The target was small ribosomal subunit protein bS6 from Treponema denticola.

Target sequence: MRNYELMTVFPVEEDLYKPGIDALHSILADFGVQIKSEEPFGDRDLAYEIKKKTKGRYVLFNIEADPAKMIELDKRFKLITQMLTYLFVRLED

Starting nanobody, numbered sequentially along the chain: EVQLVESGGGVVQPGGSLRLSCAASGFTFYPIFWYWYRQAAGIERELIASIIFDEVTNYVKSVKGRFTISRDNSENTMYLQMNSLRAEDTGLYYCATVSFGLFGSFGNTHWGQGTLVTVSS

Here is the predicted structure of the unmutated complex.
């Protein structure tokens, strides 16, 4: 098990945000990912347009996950059409 | 070409101050996660401070209260204000950042070449 920061970016519209973050939680649970914290980072202007959006809702997750499952987890994340983008960062002590 | 350039290192007496800078260029995607690491002789590189956007900061215990990380979004530059410097702060200081890919995924860590800080009388 290893620690990661996962920054996620969703549409600000609630009818898109809610299904997106719910899908994210479901996938994390399916992969046995432990969520250490989930921190809202607010609605912010994007530096560039993503999926026709100019604003995004940022949510930071600190997670503990099996590194062997991360490639498949990444493939599952790409199927979340309501999520604009995401970034996994592996933390080092 | 992605590039991080550290500056501001030098020789300073114990109790003194230095301000390090890290200027980023060549990034297609705006970096969000920024880090300062340091490496003393014979020791593995250690994370000492981090900042997300220009807001959420974290520090290791050995520097908390003495060092302040900050960012200027308009200049794409990160800073480390180092106060009350001690001999054990001597080392090579690196900035690092992780950038988004075009469609999300694992971030690539980008490193500067480092700036030397020497604390001696």

All structures and outcomes here were computed from predicted models of the binding interface, and none was measured.

## Mutant 1: positions 52 and 55

With methionine in place of Ile52 and tryptophan in place of Glu55, both in CDR2, the nanobody came out far behind the start in the prediction. Ile52 had rested against target Phe41, and Glu55 had formed a salt bridge with target Arg44. Tryptophan cannot supply that charge, but the mutant could not be placed reliably, so the cause remained uncertain. The start stayed the current lead.

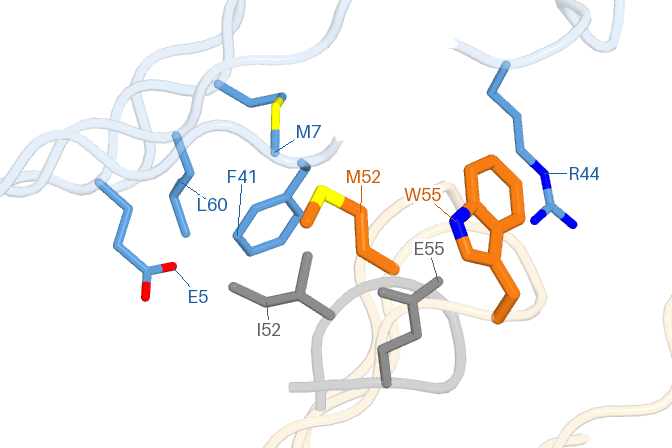
Methionine in place of Ile52 and tryptophan in place of Glu55, with old side chains gray, new ones orange and target residues, including Phe41 and Arg44, blue. These views use one predicted model apiece and draw its polar contacts as dashes; a bond that most other predictions lack is treated as absent in the text.

## Mutant 2: position 102

Proline in place of Leu102, in CDR3, left computed binding about level. Neither residue touched the target consistently, and the loop apparently tolerated proline's restricted backbone. The current lead did not change.

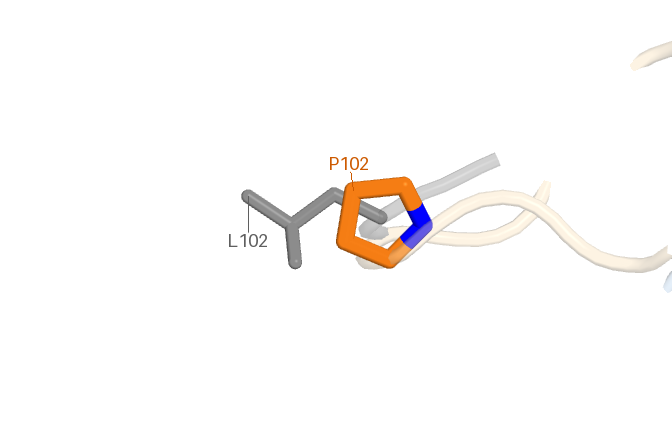
Proline in place of Leu102, with no target residue near enough to draw.

## Mutant 3: positions 108 and 109

Glutamate in place of Asn108 and tryptophan in place of Thr109, both in CDR3, made the modelled interaction stronger. Neither original residue had a lasting contact, nor did Glu108, but Trp109 lay against target Val89. Covering that nonpolar side chain may have outweighed the loss of hydrogen bonds from the binder's Gly104 backbone to target Lys78 and Thr85, though the substitutions were not tested separately. Both were carried forward.

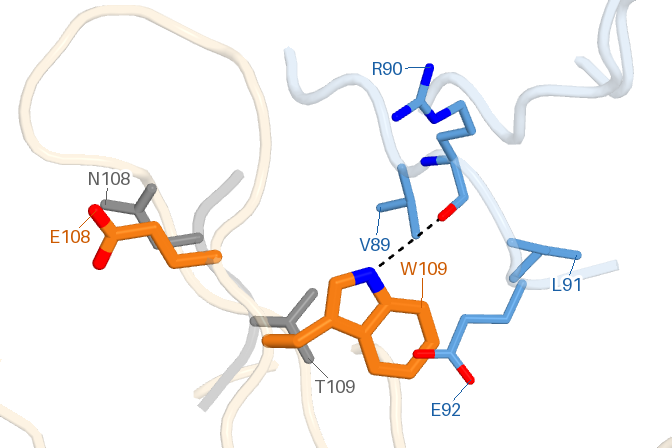
Tryptophan in place of Thr109 and glutamate in place of Asn108, beside target Val89 through Glu92.

## Mutant 4: positions 100 and 102

This CDR3 mutant had histidine in place of Phe100 and proline in place of Leu102, and it came out ahead in the prediction. Phe100 had contacted target Tyr86 and Leu87, whereas His100 kept only Leu87, and position 102 still had no stable partner. These contacts did not explain the gain. Proline alone had been neutral earlier, which suggested a role for histidine or the combination. Both joined the current lead.

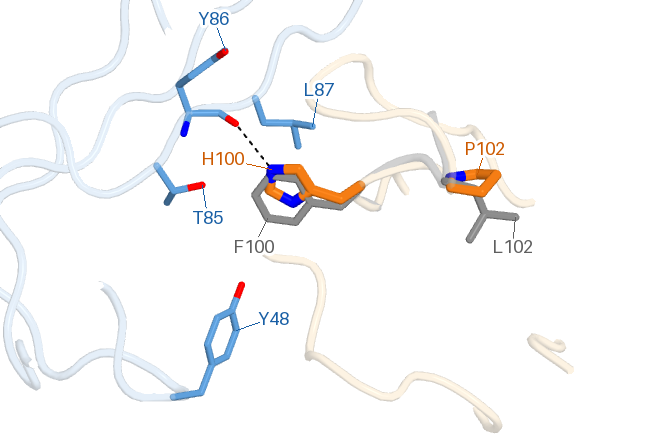
Histidine in place of Phe100 and proline in place of Leu102, with target Tyr48, Thr85, Tyr86 and Leu87.

## Mutant 5: position 106

Isoleucine in place of Phe106, in CDR3, left the nanobody about as likely to bind, by the model. Both side chains sat against target Met70, Asp74 and Phe88, suggesting that this patch accepted hydrophobic bulk with or without an aromatic ring. The current lead kept Phe106.

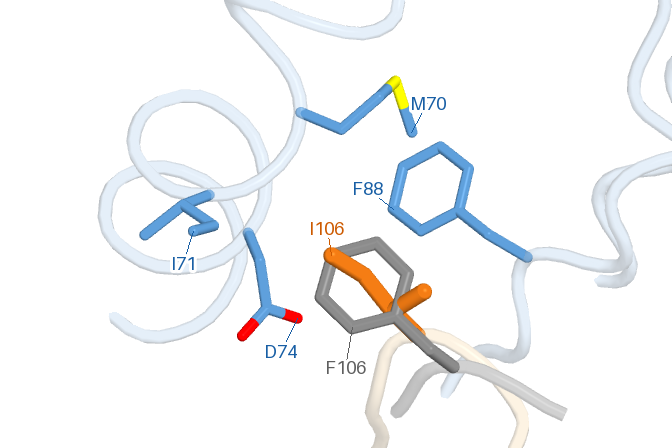
Isoleucine in place of Phe106, among target Met70, Ile71, Asp74 and Phe88.

## Mutant 6: position 104

With leucine in place of Gly104, in CDR3, computed binding went up sharply. Glycine had no persistent contact by then, and leucine only grazed target Tyr86 and Leu87. Larger changes lay elsewhere: binder Tyr35 met target Glu5, while framework residues Tyr37 and Arg45 reached target Glu92, the arginine through a salt bridge. Binder Ile32, Phe33 and Val56 lost contact with target Met7, Leu60 and Phe41, respectively. Replacing a flexible glycine may have altered the loop and reseated the nanobody. This mutant became the current lead.

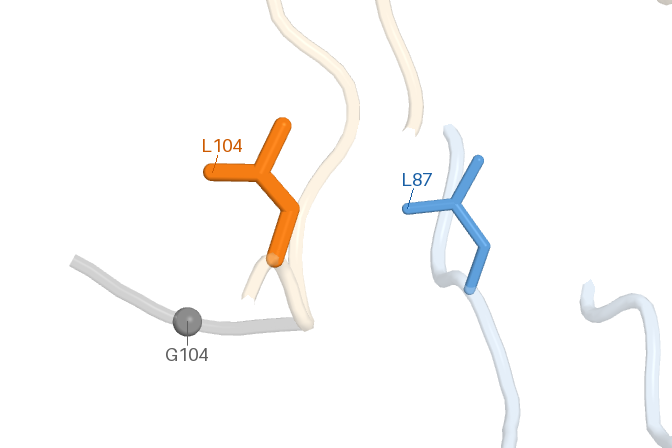
Leucine in place of Gly104, near target Leu87.

## Mutant 7: positions 104 and 109

Glutamate in place of Leu104 and tyrosine in place of Trp109 made the modelled interaction much weaker. In the current lead, Trp109 covered target Val89 and Leu91 and hydrogen-bonded to the backbone of target Arg90. Tyrosine preserved all but the Leu91 contact. Glu104 brushed target Leu87, putting a charge by a nonpolar side chain, and binder Asp54 lost its salt bridge to target Arg44. Either substitution could have been responsible, and neither was kept.

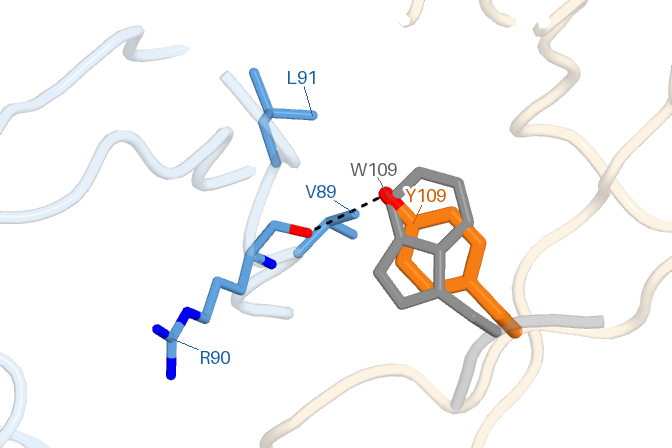
Tyrosine in place of Trp109, beside target Val89, Arg90 and Leu91.

## Mutant 8: positions 98 and 109

Carrying isoleucine in place of Val98 and phenylalanine in place of Trp109, this CDR3 mutant fell far behind the current lead in the prediction. Both positions still touched target Val89. Phenylalanine, smaller and lacking tryptophan's ring NH, lost target Leu91 and the hydrogen bond to Arg90, a plausible part of the cost. The contacts with target Glu5 and Glu92 gained in mutant 6 also disappeared. The pair was dropped.

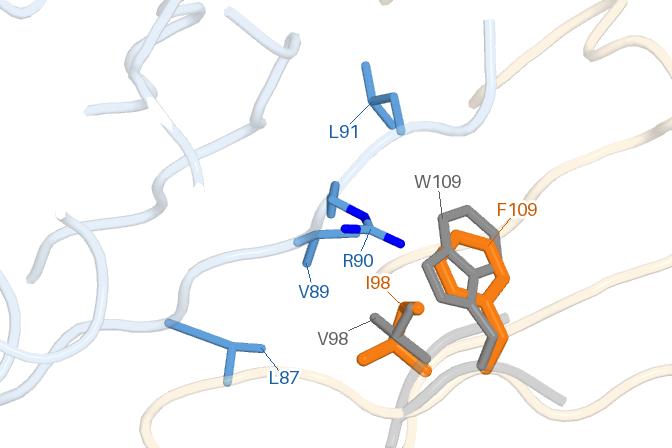
Phenylalanine in place of Trp109 and isoleucine in place of Val98, with target Leu87, Val89, Arg90 and Leu91.

## Mutant 9: positions 52 and 57

Tyrosine in place of Ile52 and histidine in place of Thr57, both in CDR2, lowered computed binding. Tyr52 retained isoleucine's contacts with target Phe41 and Leu60 and added a hydrogen bond to Glu5, while position 57 traded target Phe41 for Leu60. However, binder Tyr35 lost its own hydrogen bond to Glu5, and binder Asp54 parted from target Arg44. The new tyrosine may simply have displaced an existing partner. Neither substitution was retained.

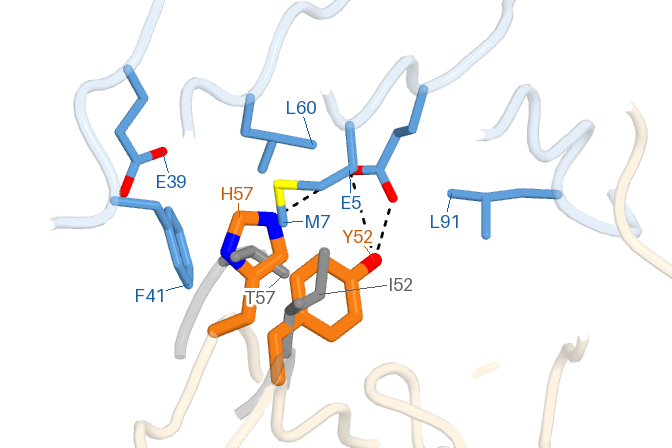
Tyrosine in place of Ile52 and histidine in place of Thr57, near target Glu5, Phe41 and Leu60.

## Mutant 10: positions 33 and 54

With arginine in place of Phe33 in CDR1 and glutamine in place of Asp54 in CDR2, the nanobody was less likely to bind, by the model. Arg33 formed a salt bridge with target Glu5 but gave up phenylalanine's nonpolar contacts with target Met7 and Leu87. Neutral Gln54 lost the salt bridge to target Arg44. The new charge pair apparently did not repay these losses, and the current lead stood.

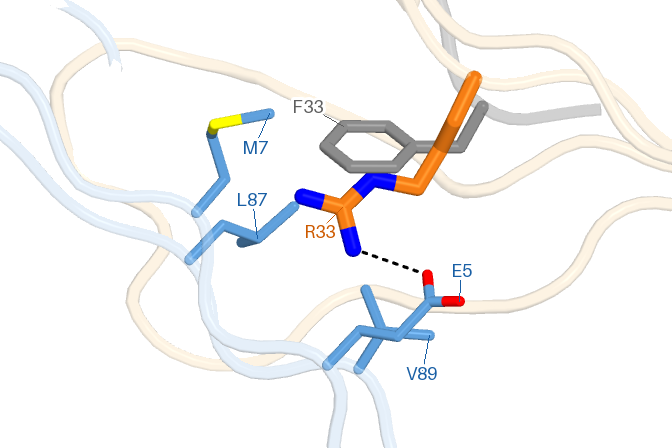
Arginine in place of Phe33, among target Glu5, Met7, Leu87 and Val89.

## Mutant 11: positions 105 and 109

Threonine in place of Ser105 and leucine in place of Trp109, both in CDR3, weakened the modelled interaction. Ser105 had hydrogen-bonded to Asp74 and Lys78 on the target's helix, and threonine kept only the Asp74 bond of that pair. Leu109 merely skimmed target Val89 and Arg90, without tryptophan's hydrogen bond or reach to Leu91. Both losses could have contributed, and the mutant was set aside.

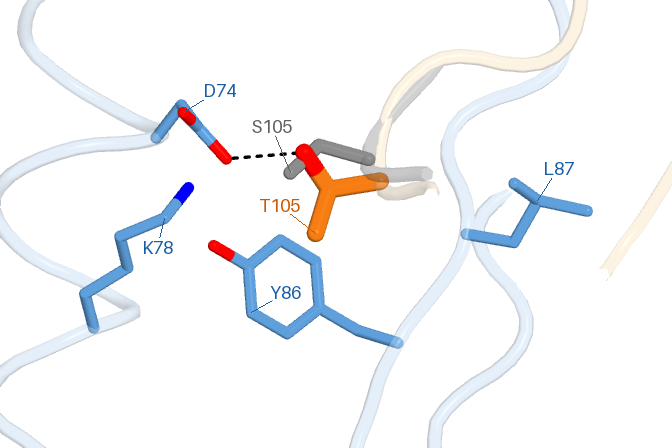
Threonine in place of Ser105, with target Asp74, Lys78, Tyr86 and Leu87.

## Mutant 12: position 105

Leucine in place of Ser105, on its own, sent computed binding steeply down. Leucine lay against target Met70, Ile71, Asp74 and Phe88, but the hydrogen bonds to Asp74 and Lys78 were gone, as was the backbone pairing with Phe88. Contacts also shifted in the binder's CDR1 and CDR2. Extra nonpolar surface seemed a poor exchange for a small hydroxyl beside charged residues, and serine stayed.

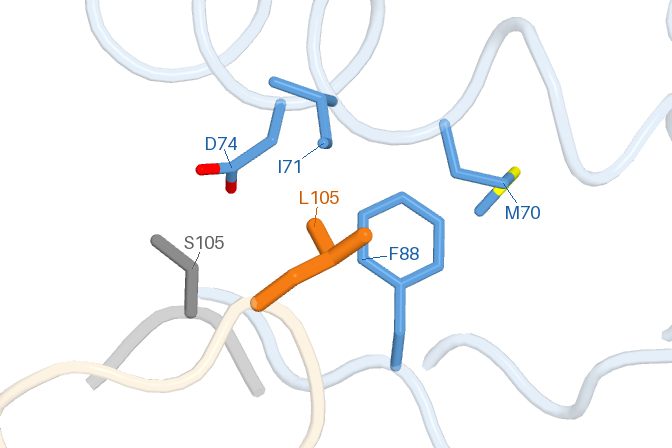
Leucine in place of Ser105, with the old binder overlaid on the new pose, near target Met70, Ile71, Asp74 and Phe88.

## Mutant 13: position 55

Aspartate in place of Glu55 put the nanobody far behind in the prediction. In the current lead, Glu55 leaned on target Phe41, whereas the shorter aspartate formed a salt bridge with target Arg44. Binder Phe33 switched from target Leu87 to Leu60, and binder Ile52 lost Leu60, among other shifts. Glutamate's length may therefore have helped seat CDR2 in a way the same charge on a shorter chain could not. Glu55 was kept.

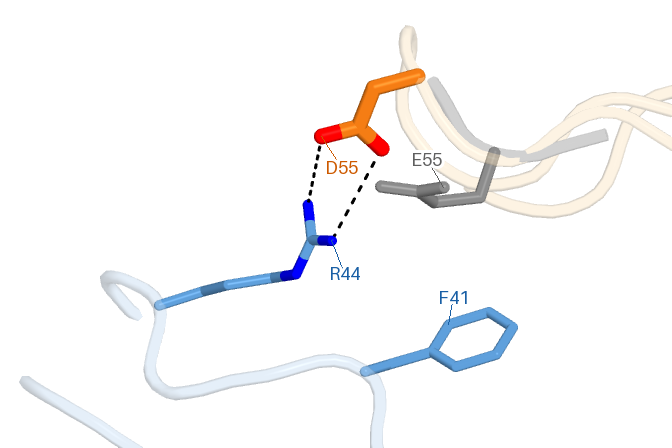
Aspartate in place of Glu55, beside target Phe41 and Arg44.

## Mutant 14: position 105

Methionine in place of Ser105 made the nanobody much less likely to bind, by the model. It touched the same target residues as leucine had and preserved the backbone bond to Phe88, yet it too lacked the hydrogen bonds to Asp74 and Lys78. This strengthened the inference that serine's side-chain bonds mattered. Binder Tyr37 and Arg45 also let go of target Glu92. The current lead was unchanged.

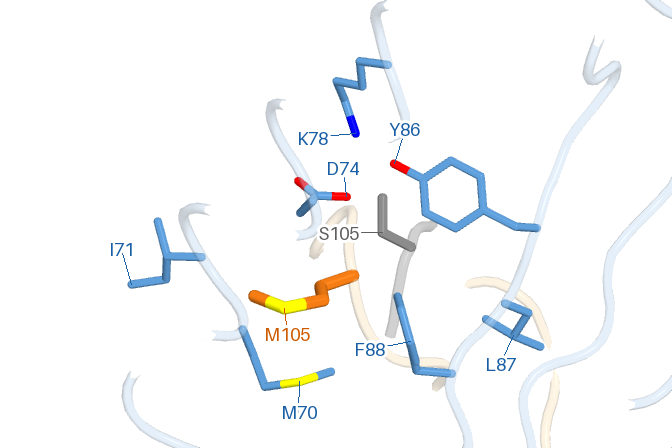
Methionine in place of Ser105, among target Met70, Ile71, Asp74, Lys78 and Phe88.

## Mutant 15: positions 102 and 107

With valine in place of both Pro102 and Gly107 in CDR3, computed binding dropped heavily. In the current lead, Pro102 touched target Tyr48, and Gly107 paired backbone to backbone with target Phe88. A branched side chain at 107 might have crowded that pairing, but the mutant gave no dependable bound structure in which to check. Both substitutions were discarded.

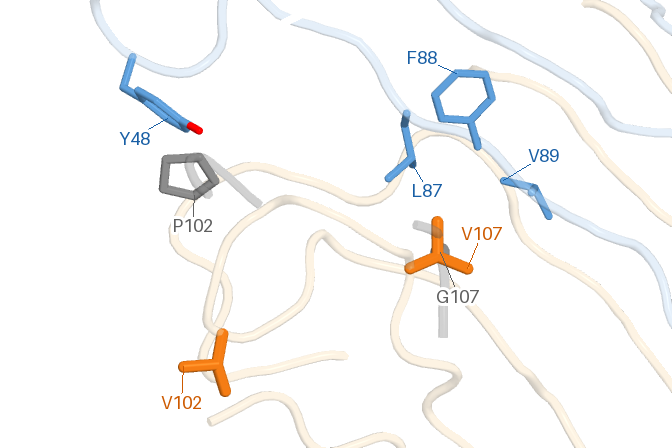
Valine in place of Gly107 and of Pro102, with target Tyr48, Leu87, Phe88 and Val89.

## Mutant 16: position 52

Threonine in place of Ile52 left the modelled interaction far weaker. Isoleucine had spanned Phe41 and Leu60 on the target's sheet. Threonine is similarly branched but smaller and polar, so it probably suited that hydrophobic patch poorly, although the mutant's placement was too uncertain to assign contacts. Ile52 remained.

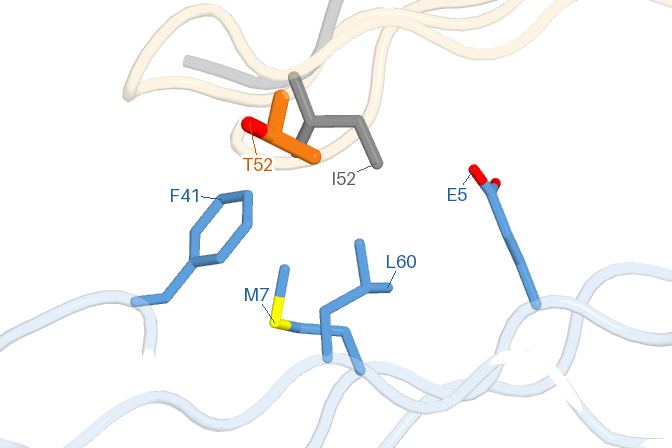
Threonine in place of Ile52, near target Glu5, Met7, Phe41 and Leu60.

## Mutant 17: positions 57 and 105

The mutant with tryptophan in place of both Thr57 and Ser105 finished far behind in the prediction. Trp57 extended threonine's contact with target Phe41 to Glu39 and Leu60. Trp105 still touched target Asp74 and Tyr86 and paired with the Phe88 backbone, but lost serine's side-chain hydrogen bonds. That matched the pattern at 105, though a cost from Trp57 could not be excluded. Neither was adopted.

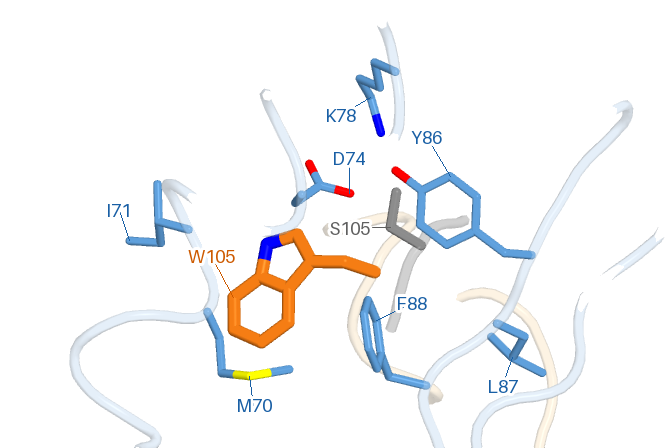
Tryptophan in place of Ser105, with target Asp74, Lys78, Tyr86 and Phe88.

## Mutant 18: positions 104 and 109

Aspartate in place of Leu104 and leucine in place of Trp109 brought computed binding down. Asp104, like the leucine before it, only brushed target Tyr86 and Leu87. Leu109 again lost target Leu91 and the hydrogen bond to Arg90, and binder Asp54 lost its salt bridge. Removing tryptophan was the more visible change, but the added charge may also have mattered. The current lead held.

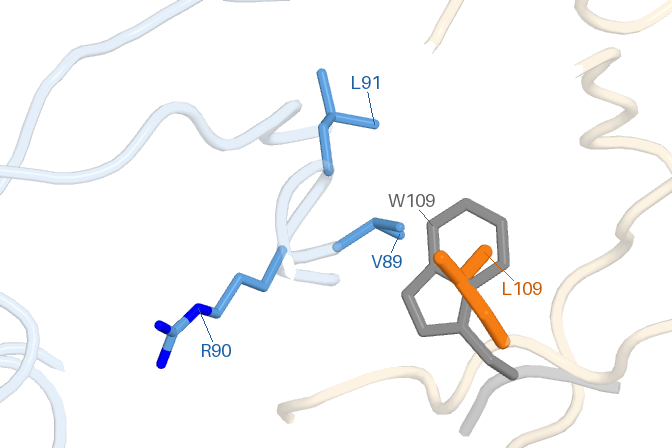
Leucine in place of Trp109, beside target Val89, Arg90 and Leu91.

## Mutant 19: positions 98 and 101

Isoleucine in place of Val98 and glutamate in place of Gly101, both in CDR3, made binding less likely, by the model. Position 98 stayed against target Val89, while Glu101 lost glycine's faint contact with target Tyr48. Binder Thr57 left target Phe41, though binder His100 and Ser105 gained interactions with target Leu87 and Tyr86. These mixed changes offered no clear explanation, and the pair was not kept.

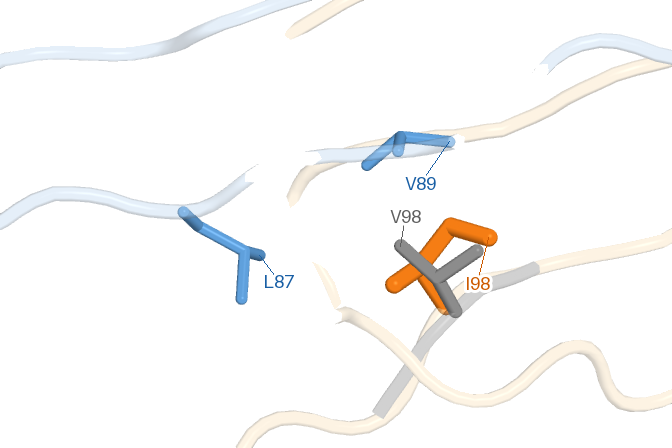
Isoleucine in place of Val98, near target Leu87 and Val89.

## The final design

Mutant 6 was the best overall and came out far ahead of the start in the prediction, with a confidently modelled interface. Its substitutions all lay in CDR3: histidine in place of Phe100, proline in place of Leu102, leucine in place of Gly104, glutamate in place of Asn108 and tryptophan in place of Thr109.

Final sequence: EVQLVESGGGVVQPGGSLRLSCAASGFTFYPIFWYWYRQAAGIERELIASIIFDEVTNYVKSVKGRFTISRDNSENTMYLQMNSLRAEDTGLYYCATVSHGPFLSFGEWHWGQGTLVTVSS

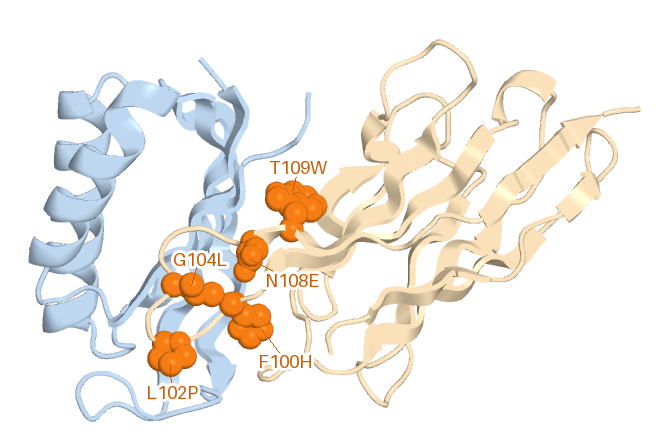
The final complex, with the target pale blue, the binder pale orange and side chains that differ from the start as orange spheres.

## What the predictions favored against bS6

The predictions favored a CDR3 that paired with the backbone of target Phe88 through Ser105 and Gly107. Position 105 did best with a small hydroxyl side chain bonding to target Asp74 and Lys78. Position 106 accepted phenylalanine or isoleucine against target Met70 and Phe88. Tryptophan at 109 combined a broad surface over target Val89 and Leu91 with a hydrogen bond to the Arg90 backbone, and every mutant replacing it fell behind, though each carried another substitution. Leucine was strongly preferred to glycine at 104, apparently for an indirect effect on the pose.

Across the target's sheet, the favored design placed hydrophobic Phe33 against target Met7 and Leu87, and Ile52 against target Phe41 and Leu60, with Phe53 and Glu55 also on Phe41. Around these, binder Tyr35, Asp54 and Arg45 supplied polar partners for target Glu5, Arg44 and Glu92, respectively.

The clearest things to avoid, by the model, were bulky nonpolar residues at 105, threonine at 52 and aspartate at 55. Acidic residues at 104, arginine at 33 and valine at 107 appeared only in paired substitutions that fell behind, so the evidence against them was weaker. A new salt bridge or a larger side chain generally did not raise computed binding when it cost the hydrogen bonds at 105 or the nonpolar contacts on the sheet.